Reading a nanobody interface on CheY, variant by variant

The surface this nanobody covers on CheY, a chemotaxis protein from Prochlorothrix hollandica, consists of a helix near the N-terminus, the start of a later helix and the loops beside them. It mixes exposed hydrophobic side chains with charged ones. Every structure and every change in binding below comes from computer prediction, and none has been measured.

Target sequence: MTQTILVVDDQSHIRFLLEKVLEPLRREGVLVVTAVNGFDALKLAEILRPQLIFLDILLPKLDGFEVCRRIKQEQEMTDTYVAFVTAKGEEGDVEEGLAVGGDRYITKPFDPDAILKLALEVLHLSLSPMPEPPF

Starting nanobody: EVKLVESGGGLVQPGGSLRLSCAASGSLSDFLLIGWYRQTPGKQRDLVADIISNGETFYGDSVKGRFTISRDNTKNTVYLQMNSLKPEDTAVYYCYGMMRRGPQYWGQGTQVTVSS

The predicted pose of the binder on its target:
């Protein structure tokens, strides 16, 4: 069974960064899929049943809090790990994320090593030894 | 060692302009993203602008149309041109960079003060 990570952010540079940070997982057979708004995220979550979602809150059409709530509470996908990755970092924002069932809250800018470590832990993977980076 | 060094801050009147520079000790091509955050005391840092390795640029809502980020790969330097400055732009401006691996890289910060 192919494990899937869904990345949801309307900003192309954030999707670019997360895809690049998660690239080692693609080499391990993980499917990394992106969405640009909340409705597309819900559709892809239902179809793909991802193990991990990186979810921005500030999304067009349907915000990330409501996306998470629908996934966790209405669709009952309680075994899908939802990590918010967002510019919203105020205390009330974090509390709302937990209330709708979010599993982790990460404020932008994020730490690349922390993102990769979280993904490995959630998917129960370890990376093979890698050569030195080309850069 | 990777270092980011800001320059160009200072005091300016409302409506004025400043140009910030961020010099990288290595090649700019090593960064997936490089750009600017700003912070006022007691508040969270805000994205000002960034540029990713493919040249695409992004701006915070409060600065769109007034600020322009650019880079000069031959000088390993990223610039932030700040026009039509407002008192609300007063902050410490930090150069910030991200590579595929490693920590977040931050400069020491440079003060920009906009007051009449």

Numbering runs sequentially along each chain, without an antibody scheme. At the start, the binder's CDR1 lies against target L17 and K20, and CDR2 covers target H13 and F16. CDR3 reaches both that helix and the target stretch from P109 to L116, while several framework residues also lean on P109. Each variant is built on the incumbent, meaning the best design so far, and compared with it.

The first replacement is R to Q at position 100, in CDR3. The arginine hydrogen bonds to the backbone of target K20 and forms a salt bridge with target E23, but also sits near the positive charge of K20. Once this replacement is made, the binder is predicted to bind more tightly, and the variant becomes the incumbent. Glutamine keeps the backbone hydrogen bond and sheds both charge interactions, so relieving the repulsion seems to be worth more than the salt bridge.

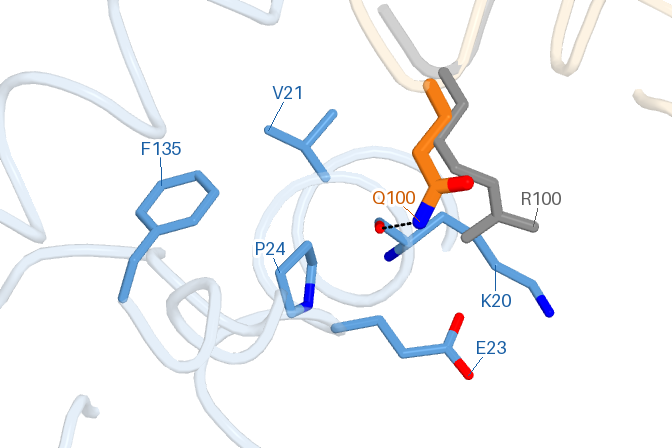
R to Q at position 100 near target K20 and E23, with the old side chain gray, the new one orange and target residues blue. The close-ups each come from a single predicted structure, whose polar contacts are dashed; a bond that most other predictions lack is treated as absent in the text.

Next is P to N at position 103, where the CDR3 proline only brushes target D111 and P112. This variant is predicted to show far weaker binding than the incumbent, and it is dropped. It has no reliable predicted pose. Such light contacts explain little, but proline restricts the backbone and may be holding this version of the loop in shape.

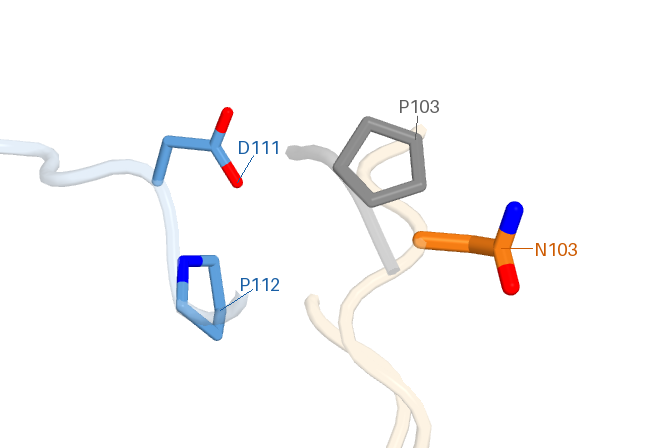
P to N at position 103, beside target D111 and P112.

One variant pairs M to V at position 98 with Q to W at position 100. The methionine rests on target P109 and F110, and the glutamine bonds to the K20 backbone. Following these replacements, the binder is expected to bind less tightly, so neither is kept. V98 sits against target L17 and P112, while W100 trades the hydrogen bond for packing on M130 and P133 in the target's tail. Binder I52 gains contact with H13, and binder L33 leaves L17. The missing hydrogen bond is a plausible cost, though either replacement could be responsible.

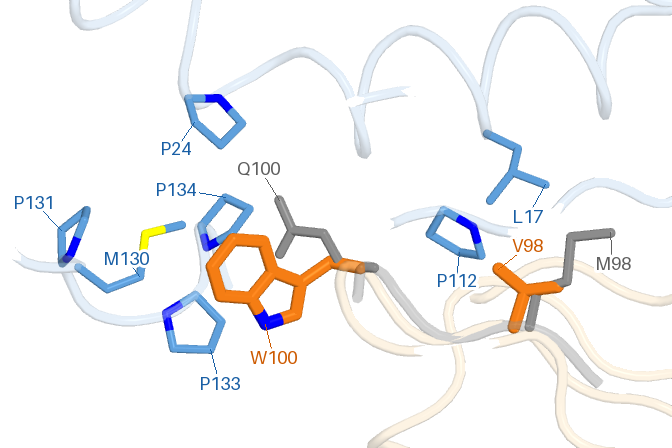
Q to W at position 100 and M to V at position 98, with target residues including L17, P112, M130 and P133.

Another combines D to Y at position 50, R to L at position 101 and G to S at position 102. D50, in CDR2, grazes target H13. R101 forms a salt bridge with target D113 and lies on L116, and the G102 backbone hydrogen bonds to D113. My read of the prediction is a large loss in affinity, and the incumbent stays. No dependable pose emerges. Both partners of D113 change together, which could be the trouble, but the tyrosine's share cannot be separated out.

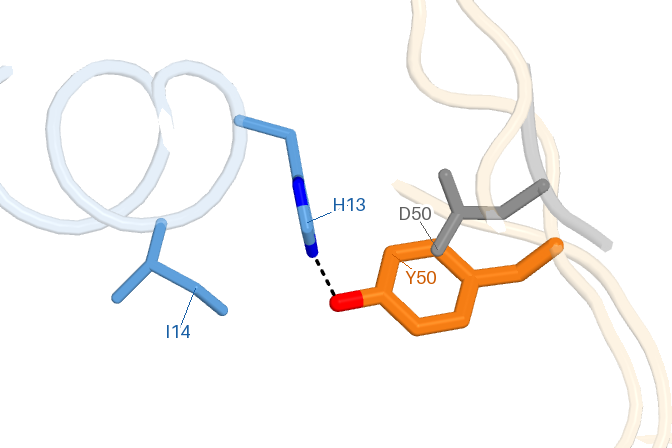
D to Y at position 50, with target H13 and I14.

Then comes Y to R at position 96, at the base of CDR3, where the tyrosine makes only glancing contact with target P109. The computed verdict is sharply reduced binding, and the variant is set aside. The complex cannot be placed with confidence. Since hydrophobic binder side chains gather around P109, I suspect a positive charge is poorly accommodated there.

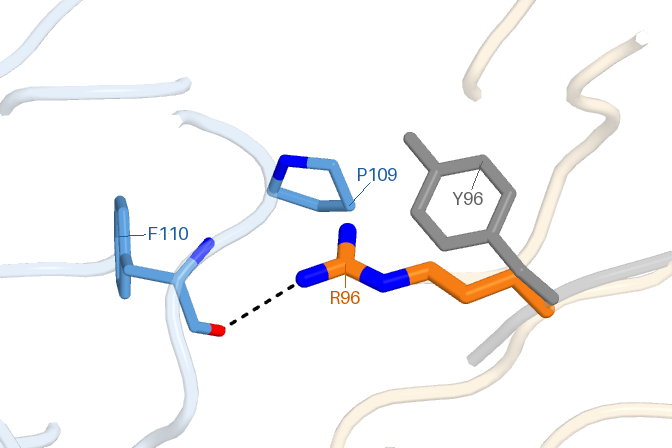
Y to R at position 96, near target P109 and F110.

Consider G to W at position 102, the glycine whose backbone bonds to target D113. The prediction classes this variant as strongly affinity-reducing, so glycine stays. There is no trustworthy pose to inspect. Glycine permits close approach and unusual backbone angles, and a tryptophan could interfere with either.

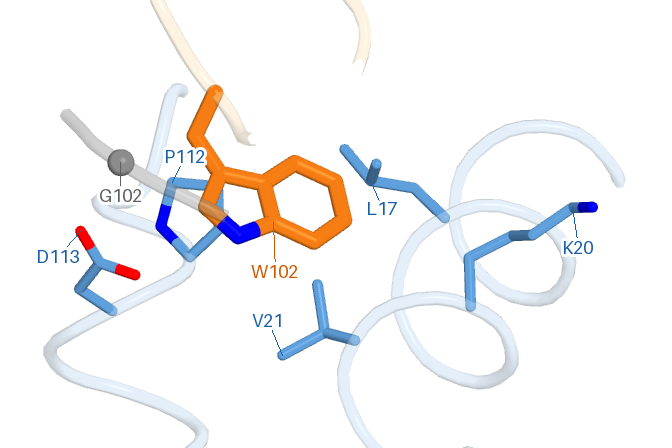
G to W at position 102, among target L17, K20, V21, P112 and D113.

The next variant is D to E at position 50, lengthening the acid that just reaches target H13. With this replacement in place, the binder is predicted to bind about as before, and the incumbent is retained. E50 hydrogen bonds to H13 and binder I52 also packs against that histidine, but binder Q104 loses its packing on P109. The gains and the loss may roughly cancel, and an extra hydrogen bond need not mean a better design.

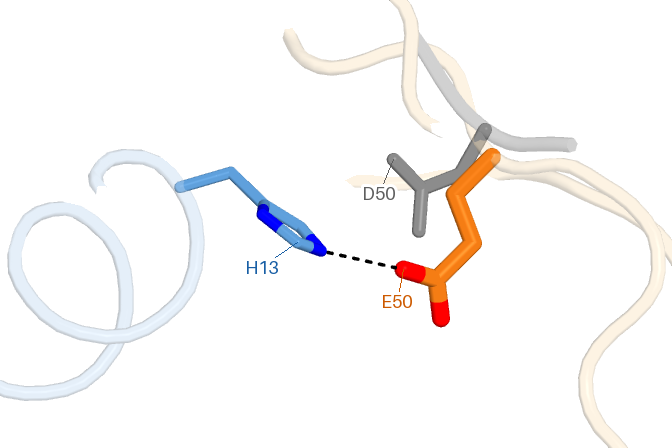
D to E at position 50, next to target H13.

Now take S to L at position 53, F to Y at position 58 and R to I at position 101 together. In CDR2, S53 skims target F16 and F58 lies on H13, while R101 holds D113 and L116. This variant is expected to bind much more weakly than the incumbent, and it is discarded. L53 still only skims F16 and Y58 still lies on H13, but I101 hardly reaches D113. Losing the salt bridge and the L116 packing is the most visible explanation, although it is not tested alone.

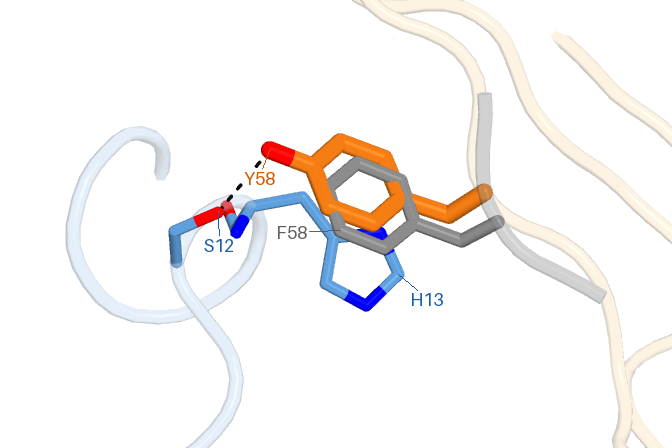
F to Y at position 58, with target S12 and H13.

The following pair is D to S at position 30, in CDR1, and M to K at position 99, in CDR3. D30 has no lasting contact with the target, and M99 is only marginally in touch with P112. After these replacements, the binder is expected to bind more tightly, making this the new incumbent. Neither new side chain engages the target any more than the old one, though binder I52 picks up packing on H13. The contacts do not really explain the gain, and neither replacement can claim it alone.

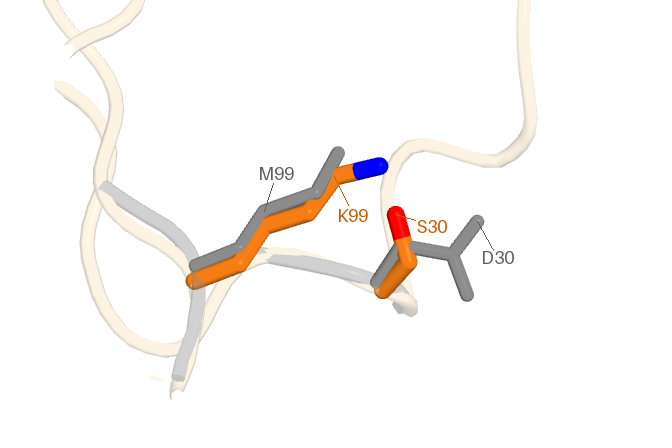
M to K at position 99 and D to S at position 30, with no target residue close enough to be drawn.

P to N at position 103 is now tried on this newer background, where the proline lightly touches target D111, P112 and D113. My read is a probable loss in predicted affinity, milder than before, and the replacement is not kept. The asparagine retains only a faint contact with D111. It apparently offers too little here to make up for the proline's shape or rigidity.

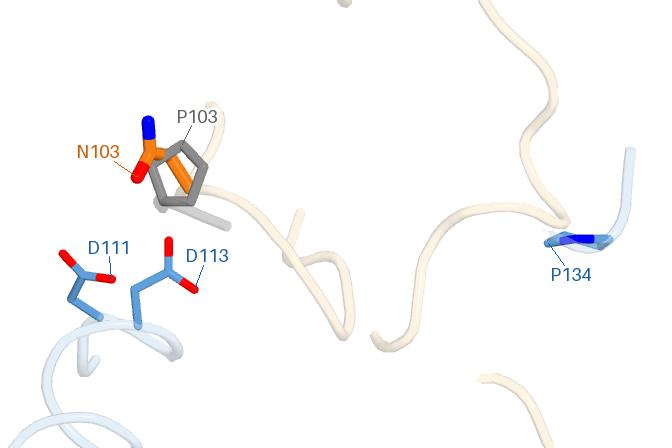
P to N at position 103, with target D111, D113 and P134.

A broader CDR3 variant combines Y to V at position 96, P to N at position 103 and Q to V at position 104. Y96 packs on target P109, and P103 brushes D111 through D113. Q104 hydrogen bonds to the backbone of P109 and F110 and packs against both, as well as D111. The computed verdict is improved binding, and all three replacements enter the incumbent.

V96 only grazes P109, but N103 now packs on D111. V104 covers P109 and F110 and bonds to D111 through its backbone, while binder G102 adds a backbone-to-backbone hydrogen bond with D113. The loop seems to settle more closely along the target. No single replacement earns the credit, but the asparagine that is unfavorable alone is evidently acceptable in this company.

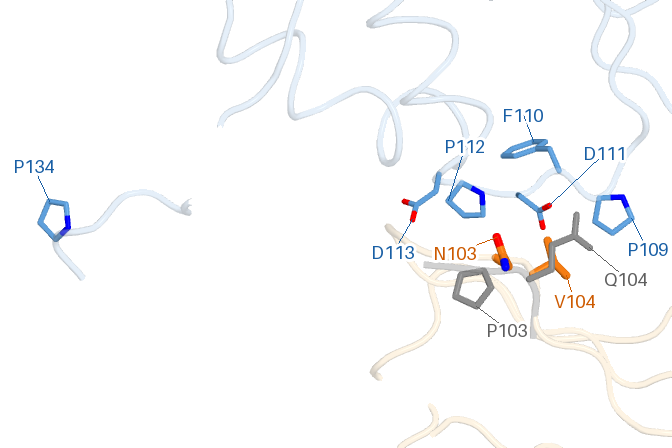
Q to V at position 104 and P to N at position 103, along target P109 through D113.

Next comes G to V at position 102, where the glycine's hydrogen bonding to target D113 now includes the main chain. This variant falls in the strongly affinity-reducing class by prediction, and the incumbent stands. It yields no convincing pose. Valine is much smaller than tryptophan, so the position may have little tolerance for any side chain.

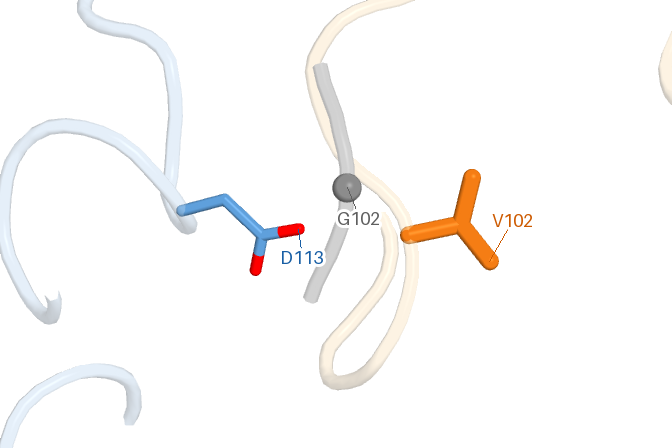
G to V at position 102 beside target D113, with the variant laid onto the earlier design's pose.

Over in CDR2, I to T at position 52 changes a residue that packs on target H13 and F16. Once threonine is in, the binder is modelled as binding more tightly, and this becomes the incumbent. T52 keeps both contacts. Around it, binder L32 gains F16, D50 packs on H13 and V96 packs on P109, while L33 leaves L17 and M98 leaves F110. A smaller, more polar branched residue may let its neighbors seat better against the helix.

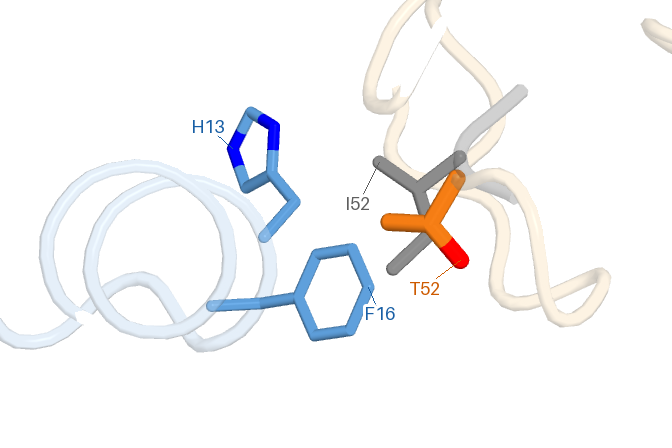
I to T at position 52, against target H13 and F16.

Another variant is G to H at position 102, again altering the backbone partner of target D113. It is predicted to show far weaker binding than the incumbent, and it is not carried forward. H102 merely brushes D111, P112 and D113, and its hydrogen bonds are gone. Binder R101 also loses its salt bridge, L32 comes off F16 and V104 comes off P109. This suggests that a side chain here pries the loop away, which would fit the tryptophan and valine results too.

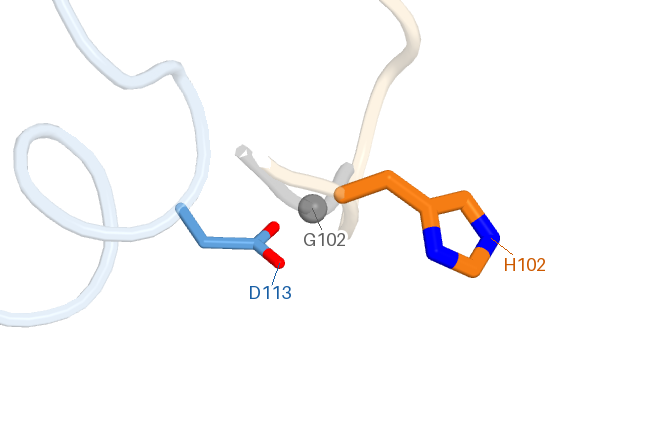
G to H at position 102, with target D113.

Then there is D to H at position 50. In the incumbent, the aspartate both hydrogen bonds to target H13 and packs against it. Following this replacement, the binder is predicted to bind far less tightly, so aspartate remains. The prediction settles on no firm pose. Histidine removes the negative charge and adds a ring, and either could upset the pairing with H13.

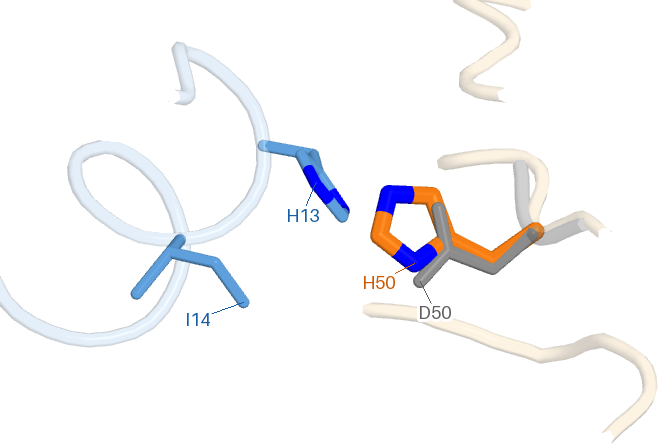
D to H at position 50 near target H13 and I14, with the variant laid onto the earlier design's pose.

D to N at position 50 gives the same partner of H13 a neutral side chain of nearly equal size. I read the prediction as a large drop in affinity, and the incumbent is unchanged. Again there is no credible pose. Since glutamate is tolerated on an earlier background while asparagine and histidine fare badly here, the carboxylate probably matters more than exact length.

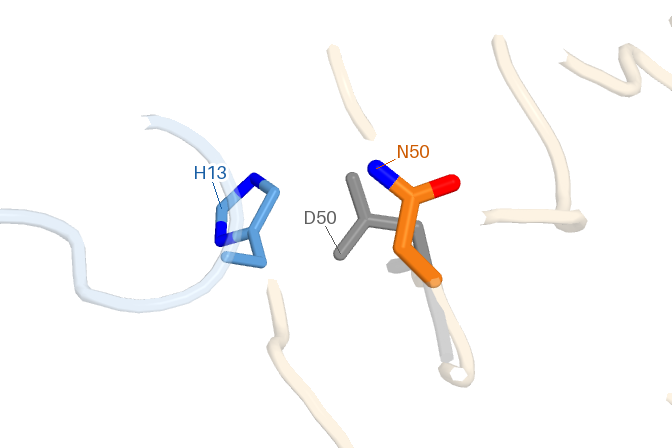
D to N at position 50, beside target H13.

With F to I at position 58, the side chain being replaced is a ring that lies against target Q11 and H13. The predicted verdict is greatly reduced binding, and phenylalanine is kept. I58 still contacts H13 but no longer Q11. Binder L33 gains contact with H13, and M98 loses P112. A flat ring probably covers this patch in a way that a branched aliphatic side chain cannot.

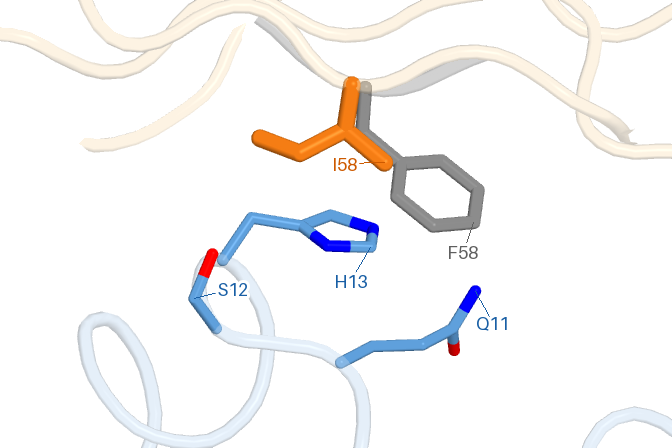
F to I at position 58, with target Q11, S12 and H13.

The best design overall is the incumbent carrying T52. It differs from the start by S30, T52, V96, K99, Q100, N103 and V104, is predicted to bind far better, and has a confidently modelled interface.

Final nanobody: EVKLVESGGGLVQPGGSLRLSCAASGSLSSFLLIGWYRQTPGKQRDLVADITSNGETFYGDSVKGRFTISRDNTKNTVYLQMNSLKPEDTAVYYCVGMKQRGNVYWGQGTQVTVSS

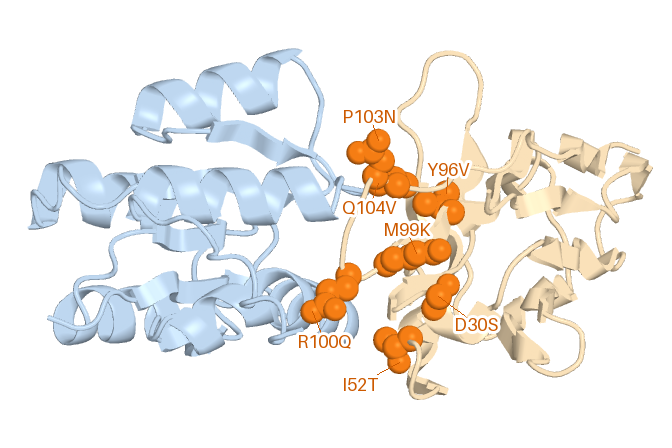
The whole final complex, with the target pale blue, the binder pale orange and side chains that differ from the start as orange spheres.

Against the target's first helix, the predictions favor an acid at binder position 50 facing H13, a small threonine at 52 over H13 and F16, and an aromatic ring at 58 across Q11 and H13. Binder L32 supplies hydrophobic cover for F16, L17 and K20, and neutral Q100 bonds to the K20 backbone without bringing a like charge near it. Binder E56 and Q44, never varied, add hydrogen bonds to target S12 and the A87 backbone.

Around target P109 and F110, the predictions favor uncharged, mostly hydrophobic packing, supplied by binder Y37, V96, M98, V104 and W106. Target D113 appears to want glycine at binder position 102 for close backbone bonding, with R101 beside it, although that arginine is only ever replaced in combination. The predictions argue against any side chain at 102, loss of the acid at 50, isoleucine at 58 and arginine at 96 or 100. Asparagine at 103 is favored only together with the valines at 96 and 104, so that part of CDR3 is best judged as a unit.